Mutating a nanobody against NADPH-dependent 7-cyano-7-deazaguanine reductase

The target is bacterial NADPH-dependent 7-cyano-7-deazaguanine reductase: MAALTPSKTIESFPNPHPDNTYTIQFSTQEFTTLCPLTGQPDFASIHVEYCPGEKCLESKSIKQFLWSFRDEGNFHEDVTNLILNEMVRACQPKWMVVTGHFNARGGIDFIIKARHDAK

The starting nanobody, numbered sequentially along the chain rather than by an antibody scheme: QVQLQESGGGLVQAGGSLRLSCAASGHTDSIYVMGWFRQAPGKEREFVGAILWSDGSTSYADSVKDRFTISRDNAKNTVYLEMNNLKPEDTAVYYCAALARIPRYPRYRTYLMYWGQGTQVTVSS

A model of the two together, with the target as the first chain:
């Protein structure tokens, strides 16, 4: 059995088409983190869209990174922005948008959209 | 790191009361919230209640609301669970838990979960 090992390290690789302008999207419906007020699980969908510069995010490390939050407490706004900033640090995209859709306890859905644009 | 030690479990008759304690040690300045979970044999671990360290606000599972009270002593880094009007369905191992700040991401409020060893509460009918 090969289990997914969580990791805070995000890997990247050289963009194979640096002269083209294109976008990459990925998502998961299985994101989980803990409510920072109670320790109970919060469930979410995470969607990422970016325009690569010199580097692209490596897909296995993205999965390991997103899995790494399930035993940690996070506010929705913080973890969405944390994911954005760590992925930006790893690949320095022309732009990136991270969207978190959280099904919080109590029936309120939150959608947090965070954006980075290169200077 | 944070270490948690529960105490106060035992055998009690239905309708009775019991007080659990959980003492935190180690990097206790980083504690954000402490609370209690419980696990009965053959069941999943379930939330009981929690107390926010900064202002003392509390939350409880519906099944224990109005019967259980969480309080704290910040000077001793200790949280208490006062259980009143106990029922046989309250029989479980009770676990203390804490969420404490992770220094890896100082700009973000992220927390690591710590668990105690658990203490048995048995409510006889």
């Amino acid at each position: 059995m090969a289990a997914l090992t969580p990791s805070k390290t995000i890997e990247s690789f050289p963009n194979p088409h640096p002269d083209n302008t294109y976008t990459i999207q990925f998502s998961t419906q299985e994101f989980t983190t803990l409510c920072p007020l109670t320790g109970q699980p919060d469930f979410a969908s995470i969607h990422v869209e970016y325009c690569p510069g010199e580097k692209c995010l490596e897909s296995k490390s993205i999965k390991q990174f997103l899995w790494s939050f399930r035993d940690e407490g996070n506010f929705h706004e913080d973890v969405t922005n944390l994911i954005l900033n760590e992925m930006v640090r790893a690949c320095q995209p022309k732009w990136m948008v991270v969207t978190g859709h959280f099904n919080a306890r109590g029936g309120i859905d939150f959608i947090i959209k965070a954006r980075h644009d290169a200077k | 790191q944070v270490q948690l030690q529960e105490s106060g479990g035992g055998l009690v008759q239905a309708g009775g009361s019991l007080r659990l304690s959980c003492a935190a040690s180690g990097h206790t300045d980083s504690i954000y919230v402490m609370g209690w979970f419980r696990q009965a044999p053959g069941k999943e671990r379930e939330f009981v209640g929690a107390i926010l360290w900064s202002d003392g606000s509390t939350s409880y599972a519906d099944s224990v609301k109005d019967r259980f009270t969480i309080s704290r002593d910040n000077a001793k880094n200790t949280v208490y669970l006062e259980m009143n009007n106990l029922k046989p369905e309250d029989t479980a191992v009770y676990y203390c838990a804490a969420l404490a700040r992770i220094p890896r991401y100082p700009r973000y409020r992220t927390y690591l979960m710590y668990w105690g060893q658990g203490t048995q509460v048995t409510v006889s009918s």

All structures and outcomes here are computed, not measured, and real binding may differ.

The first trial makes Y32->V, L99->H and M113->L in the starting nanobody, and the variant is predicted to bind much more weakly. Originally Y32 in CDR1 lies against target P36, L37 and F75, while in CDR3 L99 touches target P36 and M113 reaches target L34 and G39. The variant has no reliable placement, so its contacts cannot be read. Disturbing so much packing on one largely nonpolar patch may be the trouble, but no single mutation can be blamed. The starting design remains the running best.

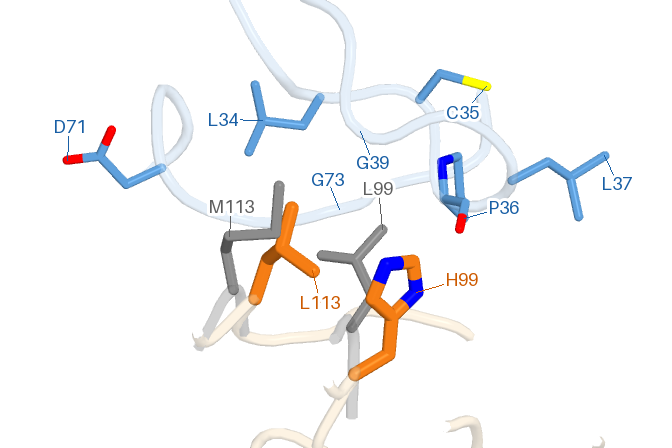
L99->H and M113->L near target L34, P36 and G39, with old side chains in gray, new ones in orange and target residues in blue. In every panel, a dashed line is a polar contact in that particular model; only those that persist from model to model count as bonds in the text.

Trial 2 combines V33->N, L52->I and Y111->F, and the result is predicted to bind more tightly. In CDR1, V33 simply rests on target L37, whereas N33 hydrogen-bonds to the backbone of target P36 and L37. In CDR2, I52 settles against that same leucine, which L52 only grazes. F111 in CDR3 keeps the tyrosine's packing on target P36, G73 and F75 and its main-chain hydrogen bond to G73, so the hydroxyl appears dispensable. The closer engagement of target P36 and L37 could explain the gain, though the mutations are not tested separately. All three enter the running best.

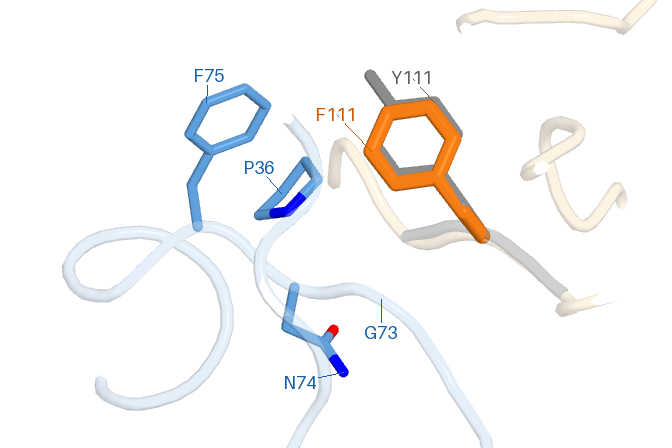
Y111->F beside target P36, G73, N74 and F75.

Trial 3, L112->K in CDR3, leaves predicted binding about the same. The leucine only brushes target E72, and although a lysine could in principle pair with that glutamate, K112 makes no lasting contact with the target. A nearby opposite charge does not guarantee a salt bridge, and the running best keeps L112.

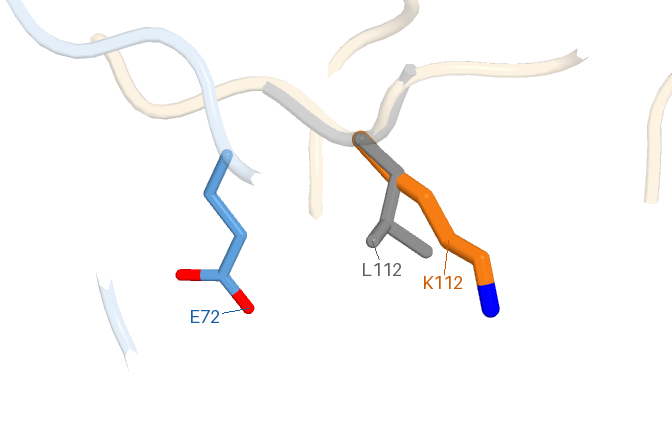
L112->K near target E72.

With L99->R, Y105->S and F111->I, all in CDR3, trial 4 is predicted to bind far more weakly. In the running best, L99 and F111 both meet target P36, and Y105 lies against target K8, L82 and E86. The variant finds no convincing position on the target. Losing both rings while bringing a charge to a nonpolar contact is a plausible cause, but the shares cannot be separated. None of these mutations is kept.

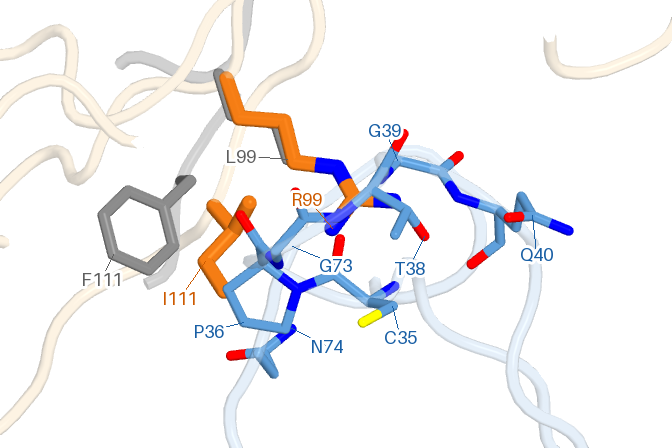
F111->I and L99->R, superimposed on the earlier design's pose, near target P36, L37 and G73.

Trial 5 tries A50->Y in CDR2, and the nanobody is predicted to bind more weakly. The alanine hardly reaches target L37 and T38, while the tyrosine packs against both, so the contacts alone do not explain the loss. Perhaps the ring is too bulky to let its neighbors sit comfortably. A50 stays.

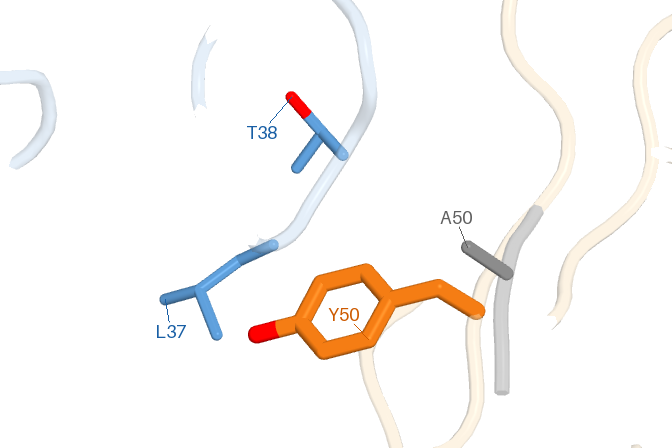
A50->Y beside target L37 and T38.

In trial 6, L112->F makes no appreciable difference to predicted binding. Like the leucine, the phenylalanine only skims target E72. With an aliphatic, a charged and an aromatic side chain all faring alike, this position seems to contribute little, and the running best is unchanged.

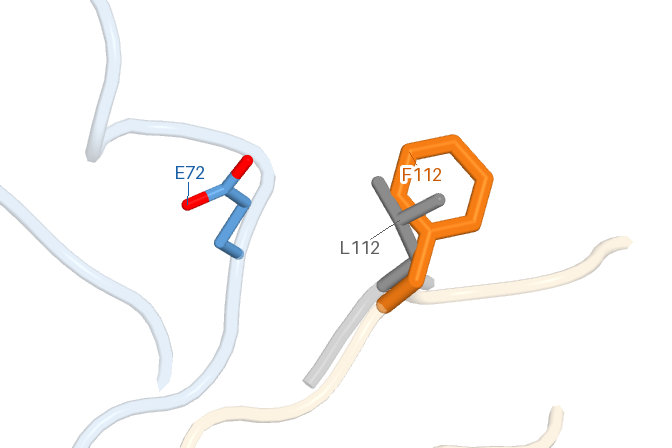
L112->F near target E72.

Y108->K in CDR3 is the mutation in trial 7, and it is predicted to bind more weakly. The tyrosine lies along a target helix, packing on D78, N81 and L82 and hydrogen-bonding to N85. The lysine holds none of these steadily, despite the nearby aspartate. The damage also spreads: binder R104 and Y105 lose target K8, and Y105 loses target L82, although binder T110 gains a hydrogen bond to target N74. The ring probably anchors this stretch of CDR3 in a way a flexible chain cannot, and Y108 is retained.

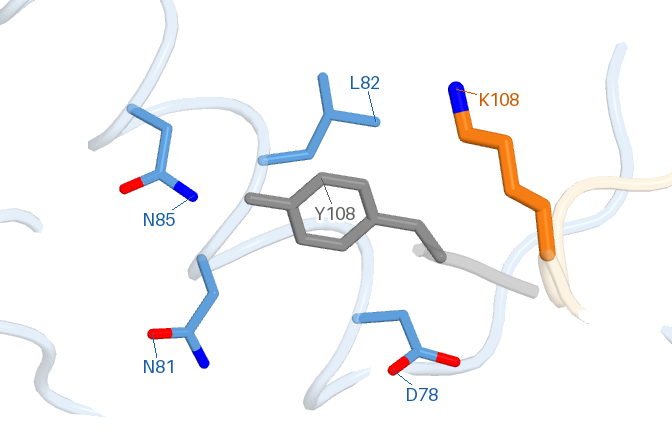
Y108->K against target D78, N81, L82 and N85.

Trial 8 makes Y32->S, giving a nanobody predicted to bind more weakly. The serine hydrogen-bonds to the backbone of target P36 but gives up the ring's packing on P36, L37 and F75. Elsewhere, binder N33, A50 and T110 pick up contacts with target L37, T38 and E72, respectively. These gains apparently do not repay the loss of a broad aromatic face on a hydrophobic surface, so the tyrosine stays.

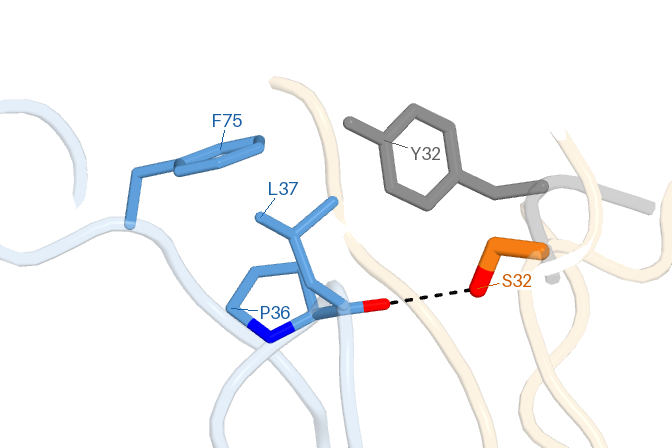
Y32->S beside target P36, L37 and F75.

Trial 9 brings together I52->F, R104->Q and Y108->L, and is predicted to bind much more weakly. Beforehand, I52 rests on target L37, R104 in CDR3 on target K8, and Y108 on the helix. Afterward there is no dependable model of the complex. Leucine cannot make the tyrosine's hydrogen bond to target N85, and the drop is consistent with the lysine result, but the other mutations may matter as much. The running best stands.

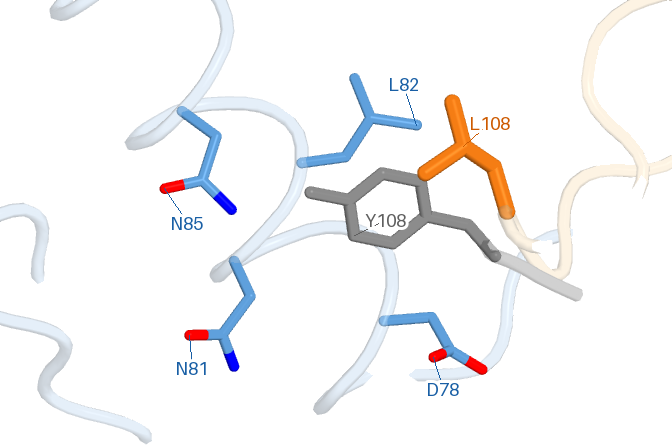
Y108->L, superimposed on the earlier design's pose, with target D78, N81, L82 and N85.

In trial 10, T110->W in CDR3 is predicted to bind far more weakly. The threonine sits lightly near target G73, N74 and L82. Tryptophan packs on target K8, E72 and L82 and hydrogen-bonds to E72, and binder R109 gains a backbone hydrogen bond to target D78. However, binder R104 and Y105 both lose target K8. The large ring may win its contacts by displacing its own neighbors, and it is not carried forward.

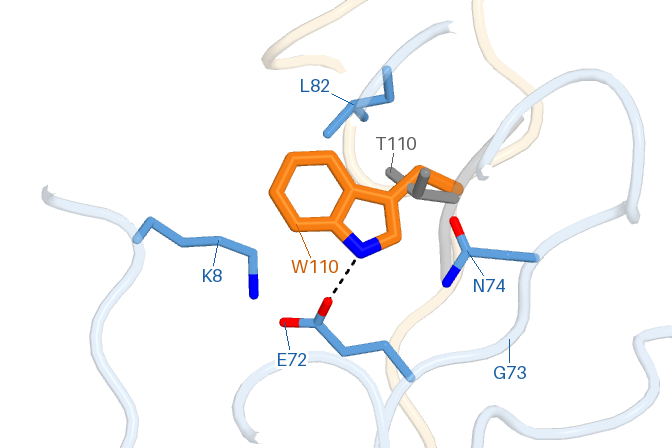
T110->W among target K8, E72, G73, N74 and L82.

Trial 11 changes a run of CDR3 with T110->I, F111->L and L112->F, and the variant is predicted to bind more weakly. I110 packs on target E72 and L82, and binder R109 again gains the backbone bond to target D78, but binder Y105 loses target K8, echoing the tryptophan. L111 keeps target P36 and G73, including the main-chain bond, yet no longer reaches target F75. F112 still only grazes target E72 and made little difference alone, so suspicion falls on the other two mutations. All are discarded.

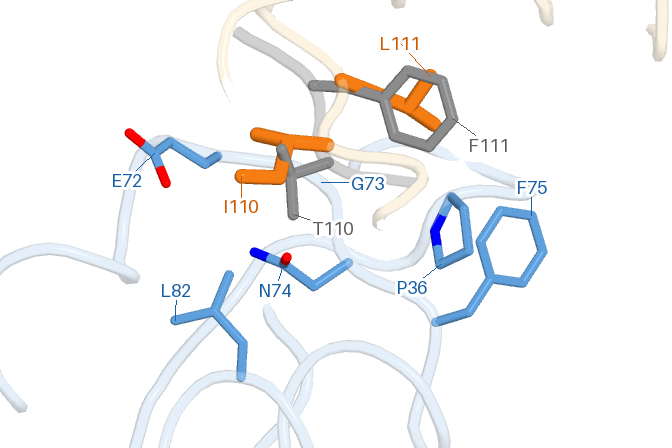
F111->L and T110->I with target P36, E72, G73, F75 and L82.

For trial 12 the mutation is I102->N in CDR3, and the nanobody is predicted to bind more tightly. In the running best the isoleucine makes only glancing contact with target E72, and the asparagine does no more. The differences lie elsewhere: binder R109 gains a salt bridge to target E77 and a backbone hydrogen bond to target D78, and binder L112 now packs on target E72. The effect thus looks indirect, perhaps because asparagine lets the loop settle differently. N102 joins the running best.

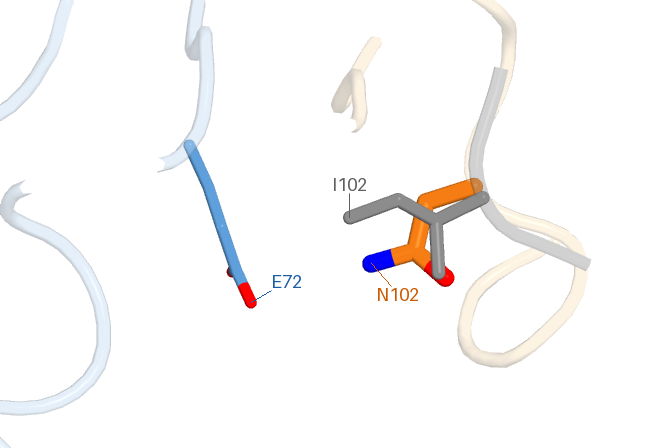
I102->N near target E72.

Trial 13 pairs N33->T with Y105->F, a combination predicted to bind more tightly. Threonine keeps the hydrogen bond to the backbone of target P36 and trades the one to L37 for packing on that residue. Being branched like the original valine and polar like asparagine, it can do something of both jobs. F105 holds the tyrosine's contacts with target K8, L82 and E86, suggesting that the ring is what counts there. Either mutation could supply the gain, and both go into the running best.

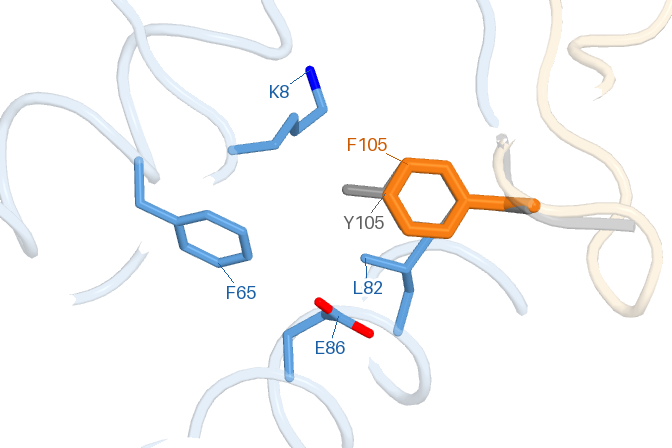
Y105->F among target K8, F65, L82 and E86.

Trial 14, with T33->R, I52->V and R104->P, is predicted to bind much more weakly. The residues replaced engage target P36, L37 and K8, and the variant cannot be placed with any certainty. Arginine may be too long for the snug site at binder position 33, valine may fall short of target L37, and proline may distort CDR3, but these remain guesses. The running best is unchanged.

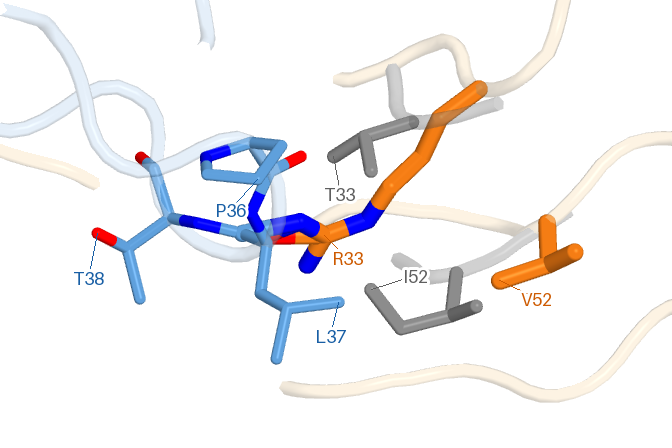
T33->R and I52->V beside target P36, L37 and T38.

Trial 15 makes R109->P in CDR3, and this is predicted to bind far more weakly. The arginine packs on target F75 and D78, forms salt bridges with target E77 and D78, and hydrogen-bonds to D78 through the backbone. Proline retains only packing on D78, and a new contact between binder Y32 and target L37 does not compensate. With neither a positive charge nor a backbone NH, proline seems badly suited to this acidic end of the helix. R109 stays.

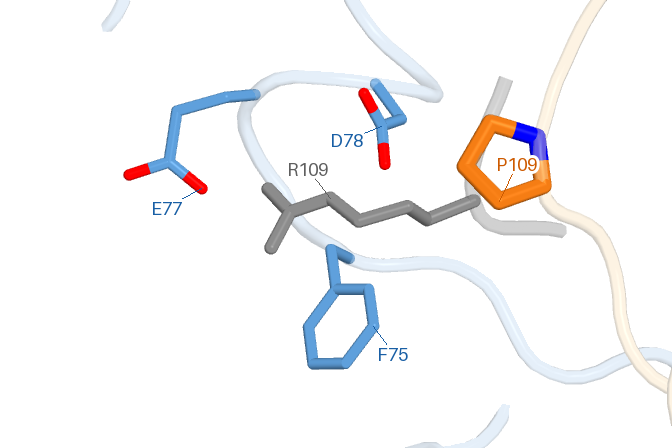
R109->P beside target F75, E77 and D78.

The best design overall is the one from trial 13. It differs from the start by V33->T, L52->I, I102->N, Y105->F and Y111->F, has a confidently modelled interface, and is predicted to bind much more tightly than the starting nanobody.

Its sequence is: QVQLQESGGGLVQAGGSLRLSCAASGHTDSIYTMGWFRQAPGKEREFVGAIIWSDGSTSYADSVKDRFTISRDNAKNTVYLEMNNLKPEDTAVYYCAALARNPRFPRYRTFLMYWGQGTQVTVSS

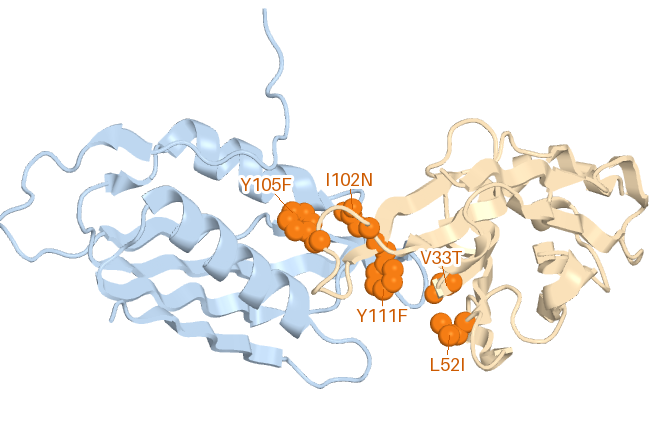
The final complex, with the target in pale blue, the binder in pale orange and side chains that differ from the start as orange spheres.

Around target P36, L37 and F75, the predictions favor close nonpolar packing: aromatic rings at binder positions 32 and 111, and a compact residue at 33 that can hydrogen-bond to the target backbone. Binder I52, L99 and M113 extend this surface, as do the unmutated framework residues F37 and F47, though none is tested alone. Along the helix from target E77 to E86, the predictions favor binder R109 against the acidic residues, Y108 with its hydrogen bond to target N85, and a ring at binder position 105 between target K8 and L82. Binder position 102 does better with asparagine than isoleucine, while 112 tolerates quite different side chains. What they disfavor is shrinking the aromatic anchors, putting proline at binder position 109, or adding bulk at binder positions 50 and 110, where extra contacts come with weaker predicted binding.